Designing a nanobody against a bacterial macro domain protein

The site on this bacterial macro domain-containing protein poses a problem of mixed chemistry. Its helices and strands present hydrocarbon and aromatic surface, but close by lie glutamates, arginines and loops with exposed backbone. A binder, here a nanobody, has to cover the nonpolar parts while leaving nearby polar groups with partners or with access to water.

The target sequence is: MLERIEVTAGDLLAAPVDAIVNAANERLHHGGGLARAIASAAGPELVRESREIGFVPTGQAVATTAGRLPQRYVLHTPGPLWRGGGEGEPELLADCHRSVVALAAQLGARSLALPAISTGIFGYPVGLAAEVAVPATAEALARHPEVERVRFCLREAEAHQAFARALSAARGQTP

The starting nanobody is: QVQLQESGGGLVQAGGSLRLSCAASGNFSSLSIVGWYRQAPGKEREFVAAITSNGKTDYADSVKGRFTISRDNAKNTVYLQMNSLKPEDTAVYYCASLTINYWGQGTQVTVSS

Modelled complex:
Amino acid sequence: MLERIEVTAGDLLAAPVDAIVNAANERLHHGGGLARAIASAAGPELVRESREIGFVPTGQAVATTAGRLPQRYVLHTPGPLWRGGGEGEPELLADCHRSVVALAAQLGARSLALPAISTGIFGYPVGLAAEVAVPATAEALARHPEVERVRFCLREAEAHQAFARALSAARGQTP
Amino acid sequence: QVQLQESGGGLVQAGGSLRLSCAASGNFSSLSIVGWYRQAPGKEREFVAAITSNGKTDYADSVKGRFTISRDNAKNTVYLQMNSLKPEDTAVYYCASLTINYWGQGTQVTVSS
Repeated sequence: MLERIEVTAGDLLAAPVDAIVNAANERLHHGGGLARAIASAAGPELVRESREIGFVPTGQAVATTAGRLPQRYVLHTPGPLWRGGGEGEPELLADCHRSVVALAAQLGARSLALPAISTGIFGYPVGLAAEVAVPATAEALARHPEVERVRFCLREAEAHQAFARALSAARGQTP
Repeated sequence: QVQLQESGGGLVQAGGSLRLSCAASGNFSSLSIVGWYRQAPGKEREFVAAITSNGKTDYADSVKGRFTISRDNAKNTVYLQMNSLKPEDTAVYYCASLTINYWGQGTQVTVSS
């Protein structure tokens, strides 16, 4: 399952995958950051679908169509707001990764691309986020063999390095 | 409030065909992502096919080339055309709207040898 995970510097919105993940908020109000970029590129159908769904608890995931984006689906998952690590944030972040892999399998999606969930405005330290995200994704992939490939699409060097290091550590290698 | 109603199930000989229908009603103005799933006795529910509101489709490998999912947006209905049926296709078939996680009650398909 770790062999099905890769870390790239590529553009999430252009990723050649069946589904991409939006680091959403619980109300699916796509007003800033990655969520705004996704909603703008996808167009009004994604926004209308998000409004119809209305609410997603932190750690869970829901799907919309991808509108004008090249993928089939966008999977929206609200990650935890970072409050220092003692409020269950690591478990909730792990849940996000489990939820989007399970939802991809449920949709028949075989490939999935993710951002570094919760590491923007929500404030999750990127190194700590990588240490949760990579193992949680690997565990979820073990349960869903039909999901053949997961890529973390991370343009910023700090995020890319943190996730690459976490992947190497999970494989028993040092960066 | 949304209701999904499957129809078109039944008993058919191996090699035969059936068309399942999934009709949506209620205040659901469009079905953005609709899927067909099946569950054989003693097995977990498995993915069969999905279609988006803009017509993009996906199929499980076990049914690709034999089953065709389609939709008629004017009728709020999604279809599953099942050709070249095999005994291993025997299951309860469920229609689901995955945008809001609503499932129909299921329709039995039985394929006899």

Residues are numbered sequentially along each chain, without an antibody numbering scheme. All structures here are predictions, and every binding outcome is computed from their interfaces rather than measured.

In the starting model, the nanobody's CDR1 places Ser32 against target Glu49 and Ile33 on target Ala63, Thr64 and Tyr73. In CDR2, Thr52 rests on target Thr65 and Tyr73, while Lys56 and Asp58 meet target Arg72. CDR3 brings Leu98 to target Leu107 and Thr99 to target Ile53. Framework residues Tyr37, Phe47 and Asp61 reach target Gln106, Leu107 and Arg110, respectively. Each candidate is made from, and compared with, the best design so far, called the incumbent.

With S30L/D58G, predicted binding is essentially unchanged. Position 30 in CDR1 only grazes target Glu52, whether it is serine or leucine. Glycine at 58 gives up the aspartate's packing and salt bridge with target Arg72, but also removes a negative charge near target Asp18. These effects may offset each other. The starting design remains the incumbent.

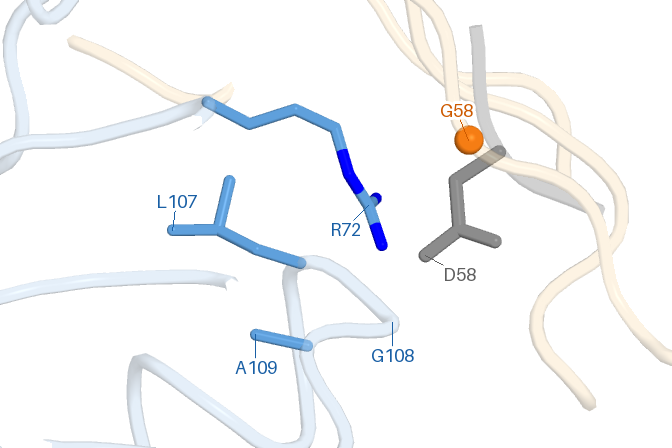
D58G beside target Arg72 and Leu107 to Ala109, with the old side chain gray, the new one orange and target residues blue. Dashes in these pictures mark polar contacts in a single prediction; a bond that most other predictions lack is treated as absent in the text.

For D58Y/L98P, predicted binding is greatly reduced. The aspartate paired with target Arg72 and the leucine lay against target Leu107, but the candidate has no reliable placement on the target. Tyrosine may be too bulky, or proline may distort CDR3, and the pair cannot separate these possibilities.

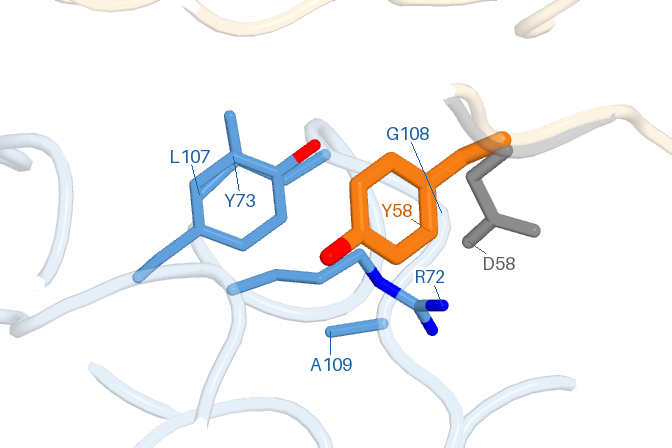
D58Y laid onto the earlier design's pose, near target Arg72, Tyr73 and Leu107.

S32K sharply reduces predicted binding. Ser32 packed against target Glu49 and hydrogen-bonded to it, so lysine might seem a natural partner for that acid. Yet no convincing complex emerges, which suggests that a long side chain does not fit here, however suitable its charge.

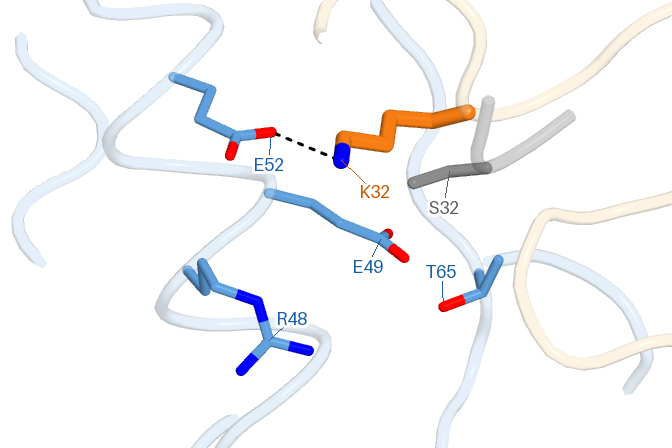
S32K with target Arg48, Glu49, Glu52 and Thr65.

The candidate T99G also shows a large reduction in predicted binding. Glycine removes the side chain that covered target Ile53, and the binding pose becomes uncertain. Lost packing and a more flexible CDR3 could both contribute.

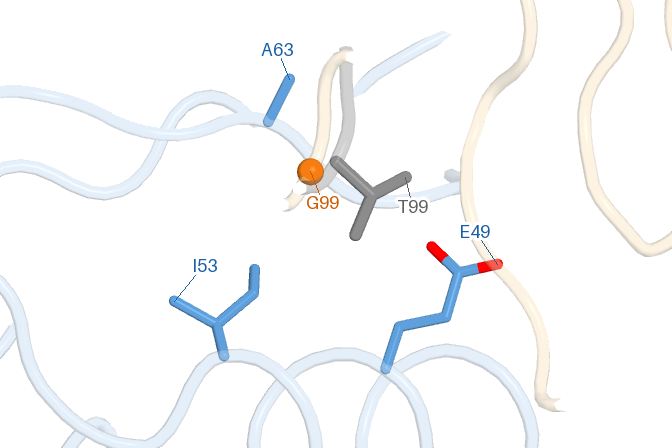
T99G with target Glu49, Ile53 and Ala63.

With I100T, predicted binding is reduced, and the nanobody's placement is again in doubt. Ile100 in CDR3 had no consistent contact with the target, so the contacts do not explain this result. The residue may help support its own loop.

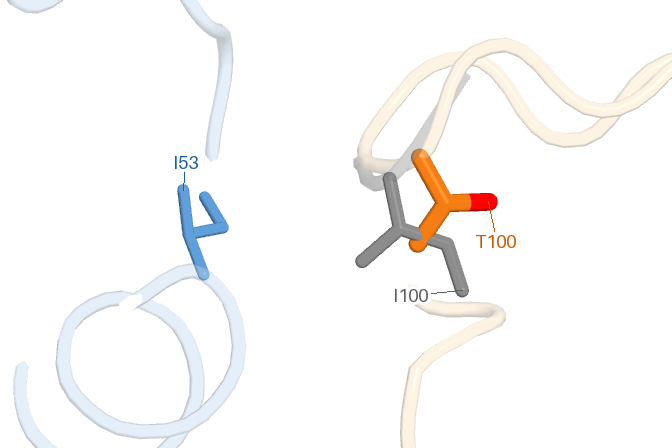
I100T with target Ile53.

S29T/T99V leaves predicted binding much reduced, without a dependable pose. Ser29 in CDR1 only brushed target Glu52, whereas Thr99 lay against target Ile53. Valine keeps threonine's branched shape but lacks its hydroxyl, hinting that polarity matters at 99, although the accompanying mutation prevents a firm assignment.

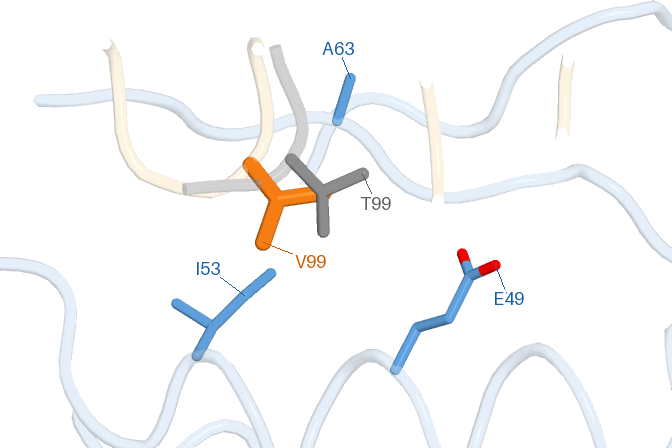
T99V with target Glu49, Ile53 and Ala63.

Under L98N, predicted binding is steeply reduced. Leucine offered hydrocarbon to target Leu107, and with asparagine the complex cannot be modelled with confidence. An amide gives up water for little return against a nonpolar neighbor, a likely reason for the loss. None of these candidates has displaced the starting design.

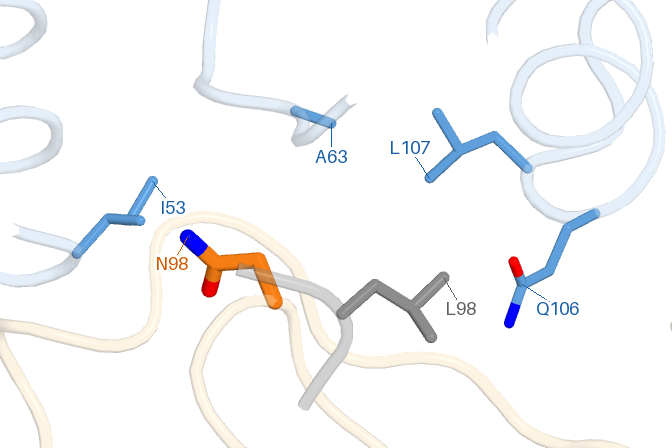
L98N laid onto the earlier design's pose, near target Ile53, Ala63, Gln106 and Leu107.

S32G improves predicted binding. Glycine surrenders the serine's hydrogen bond and scarcely reaches target Glu49, but the interface adjusts around it. The nanobody's Ser53 now bonds to Glu49, its Thr57 backbone to target Arg72, and its Thr99 to the backbone of target Ala63, while the salt bridge from Asp58 to Arg72 is lost. Removing a side chain seems to let the loops settle more favorably. This candidate becomes the incumbent.

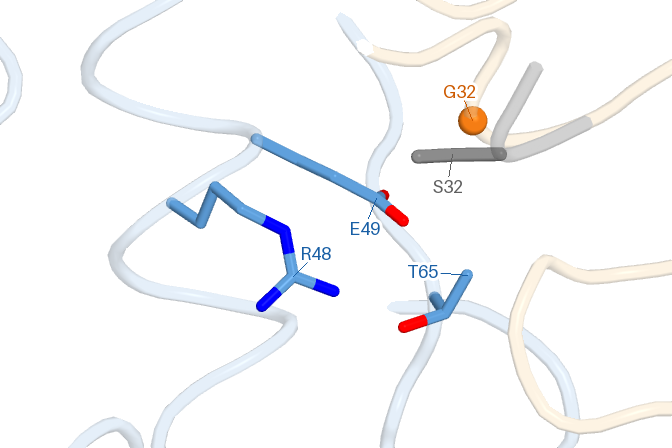
S32G with target Arg48, Glu49 and Thr65.

On this background, T99N reduces predicted binding. Asparagine keeps the contact with target Ile53 and the bond to the Ala63 backbone, and even adds a hydrogen bond to target Glu49. However, the nanobody's Lys56 stops packing against target Arg72. A local gain can apparently be outweighed by a shift elsewhere, and Thr99 stays.

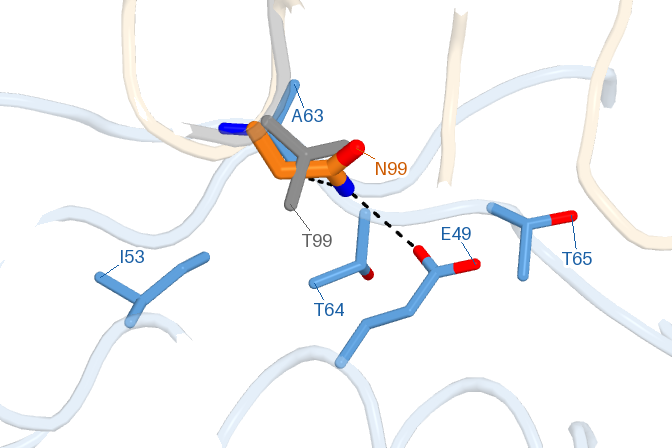
T99N with target Glu49, Ile53 and Ala63 to Thr65.

L98I brings a large improvement in predicted binding. Leucine packed against target Leu107, while isoleucine lies against both Leu107 and Gln106. The two side chains are isomers, so the advantage probably comes from shape, with branching nearer the backbone fitting this helix better. The incumbent now carries S32G/L98I.

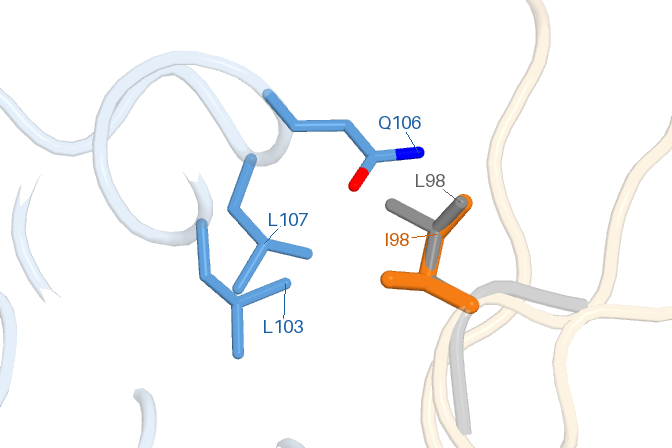
L98I with target Leu103, Gln106 and Leu107.

With S30D/G32I, predicted binding is heavily reduced and no trustworthy pose remains. In the incumbent, Ser30 rests on target Glu52, and Gly32 lightly touches target Glu49 and Thr65. Aspartate could be repelled by the glutamates, and isoleucine could crowd the space that glycine leaves open. Either might be responsible.

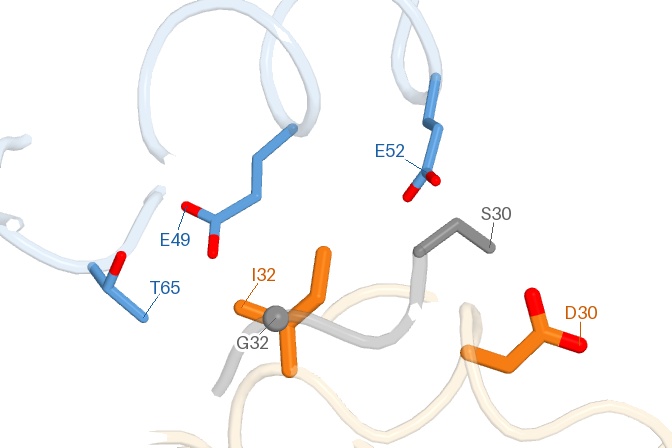
S30D/G32I with target Glu49, Glu52 and Thr65.

I33S greatly reduces predicted binding. Ile33 spans target Ala63, Thr64, Tyr73 and Leu107 in the incumbent, and the serine candidate finds no well-defined position. A small polar side chain presumably cannot cover this largely nonpolar patch, which points to Ile33 as an anchor.

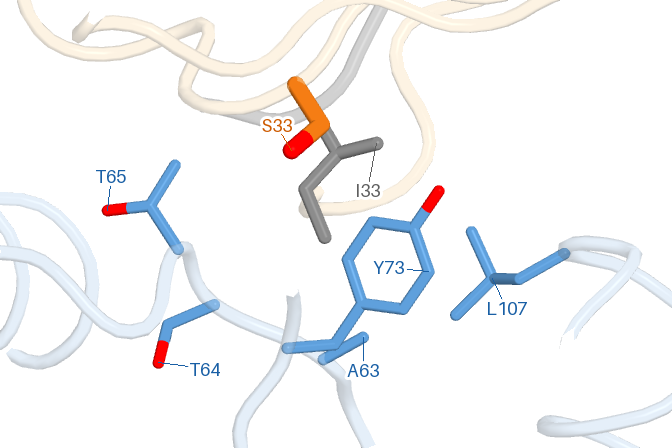
I33S laid onto the earlier design's pose, near target Ala63 to Thr65, Tyr73 and Leu107.

After S29V, predicted binding is about the same. Serine only skimmed target Arg48, whereas valine packs against it and bonds through its backbone to target Glu52. Meanwhile, the nanobody's Ser53 loses a hydrogen bond to target Thr65. The exchange appears to be even, and the incumbent keeps Ser29.

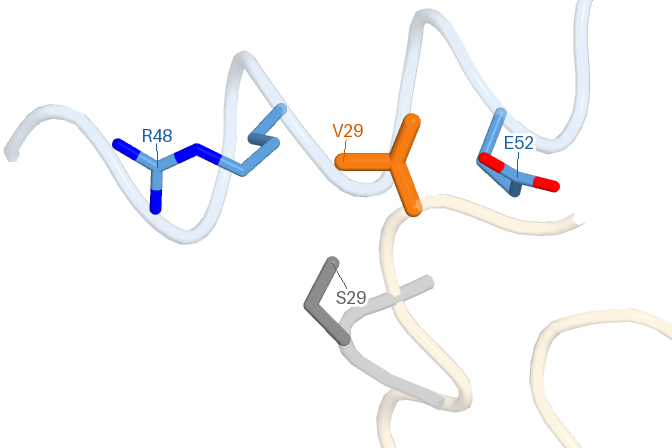
S29V with target Arg48 and Glu52, the old binder laid onto the new pose.

G32A/N54G gives much reduced predicted binding. Alanine packs against target Glu49, which glycine hardly reached, and glycine at 54 in CDR2 loses the asparagine's bond to the backbone of target Gly67. Elsewhere on the nanobody, Asp58 gains a bond to target Tyr73, but Ile33 leaves target Leu107, and Ser53 loses its bonds to target Glu49 and Thr65. The added methyl may push the loops away, or the missing amide may release CDR2. Neither mutation is kept.

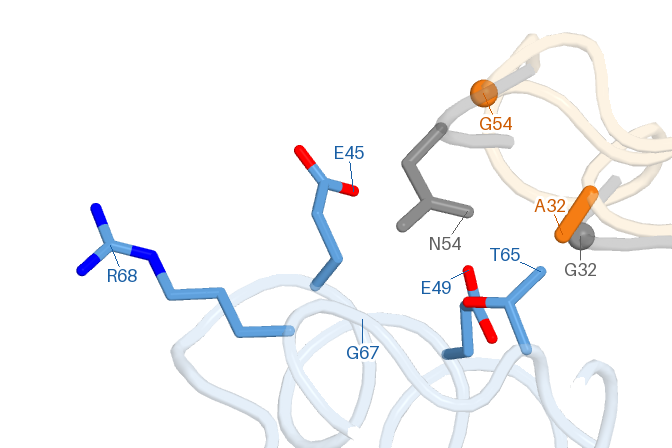
G32A/N54G with target Glu45, Glu49, Thr65, Gly67 and Arg68.

Predicted binding is improved by T57D/D58N. In the incumbent's model, Thr57 makes only slight contact with target Arg72, and Asp58 again forms a salt bridge with it. Now Asp57 bonds to Arg72 through its backbone, while Asn58 packs against the arginine and hydrogen-bonds to the backbone of target Leu107 and Gly108. An amide can donate hydrogen bonds to backbone carbonyls, which a carboxylate cannot, and the negative charge moves only one position along. Both changes may help, and both pass into the new incumbent.

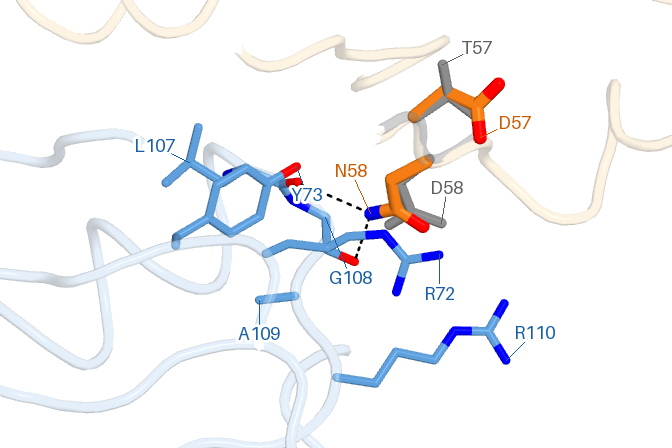
T57D/D58N with target Arg72, Tyr73 and Leu107 to Arg110.

N58W reduces predicted binding severely. A large indole replaces the amide that lay against target Arg72 and bonded to Leu107 and Gly108, and the pose is no longer credible. Since glycine was tolerated here in an earlier pair, crowding seems a likelier explanation than lost bonds alone. Asn58 is retained.

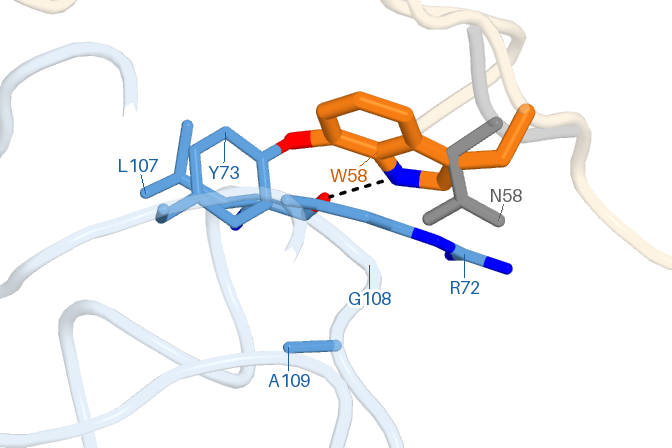
N58W with target Arg72, Tyr73 and Leu107 to Ala109.

The best design overall therefore carries S32G/T57D/D58N/L98I. Its predicted binding is greatly improved over the start, and its interface is modelled with confidence.

Its sequence is: QVQLQESGGGLVQAGGSLRLSCAASGNFSSLGIVGWYRQAPGKEREFVAAITSNGKDNYADSVKGRFTISRDNAKNTVYLQMNSLKPEDTAVYYCASITINYWGQGTQVTVSS

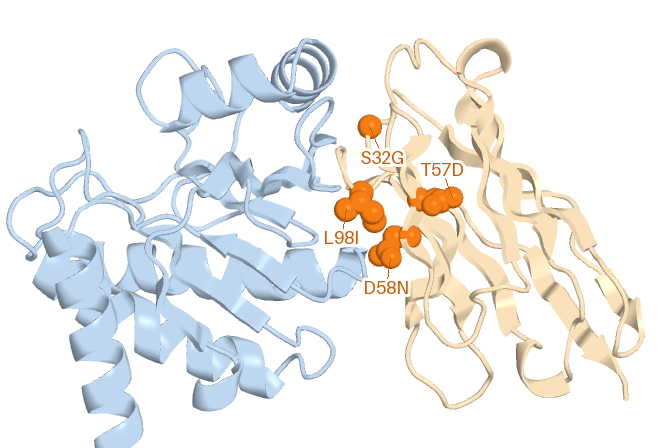
The whole final complex, with the target pale blue, the nanobody pale orange and side chains that differ from the start as orange spheres.

For this target, the predictions favor branched hydrocarbon at nanobody positions 33 and 98, with isoleucine covering the target's Ala63, Tyr73 and Leu107 patch from the first and its Gln106 and Leu107 from the second. They favor threonine at 99, beside target Ile53 and the Ala63 backbone, isoleucine kept at 100, and glycine at 32. In CDR2, they favor Asp57 together with Asn58 near target Arg72, with Ser53, Asn54 and Lys56 supplying hydrogen bonds to target Glu49 and the backbone from Gly67 to Gln71. Thr52 and the framework's Tyr37, Phe47 and Asp61 keep their modelled contacts, though none was varied. The predictions argue against bulk at 32 or 58, small polar replacements at 33 or 98, and added contacts that come at the expense of the fit elsewhere.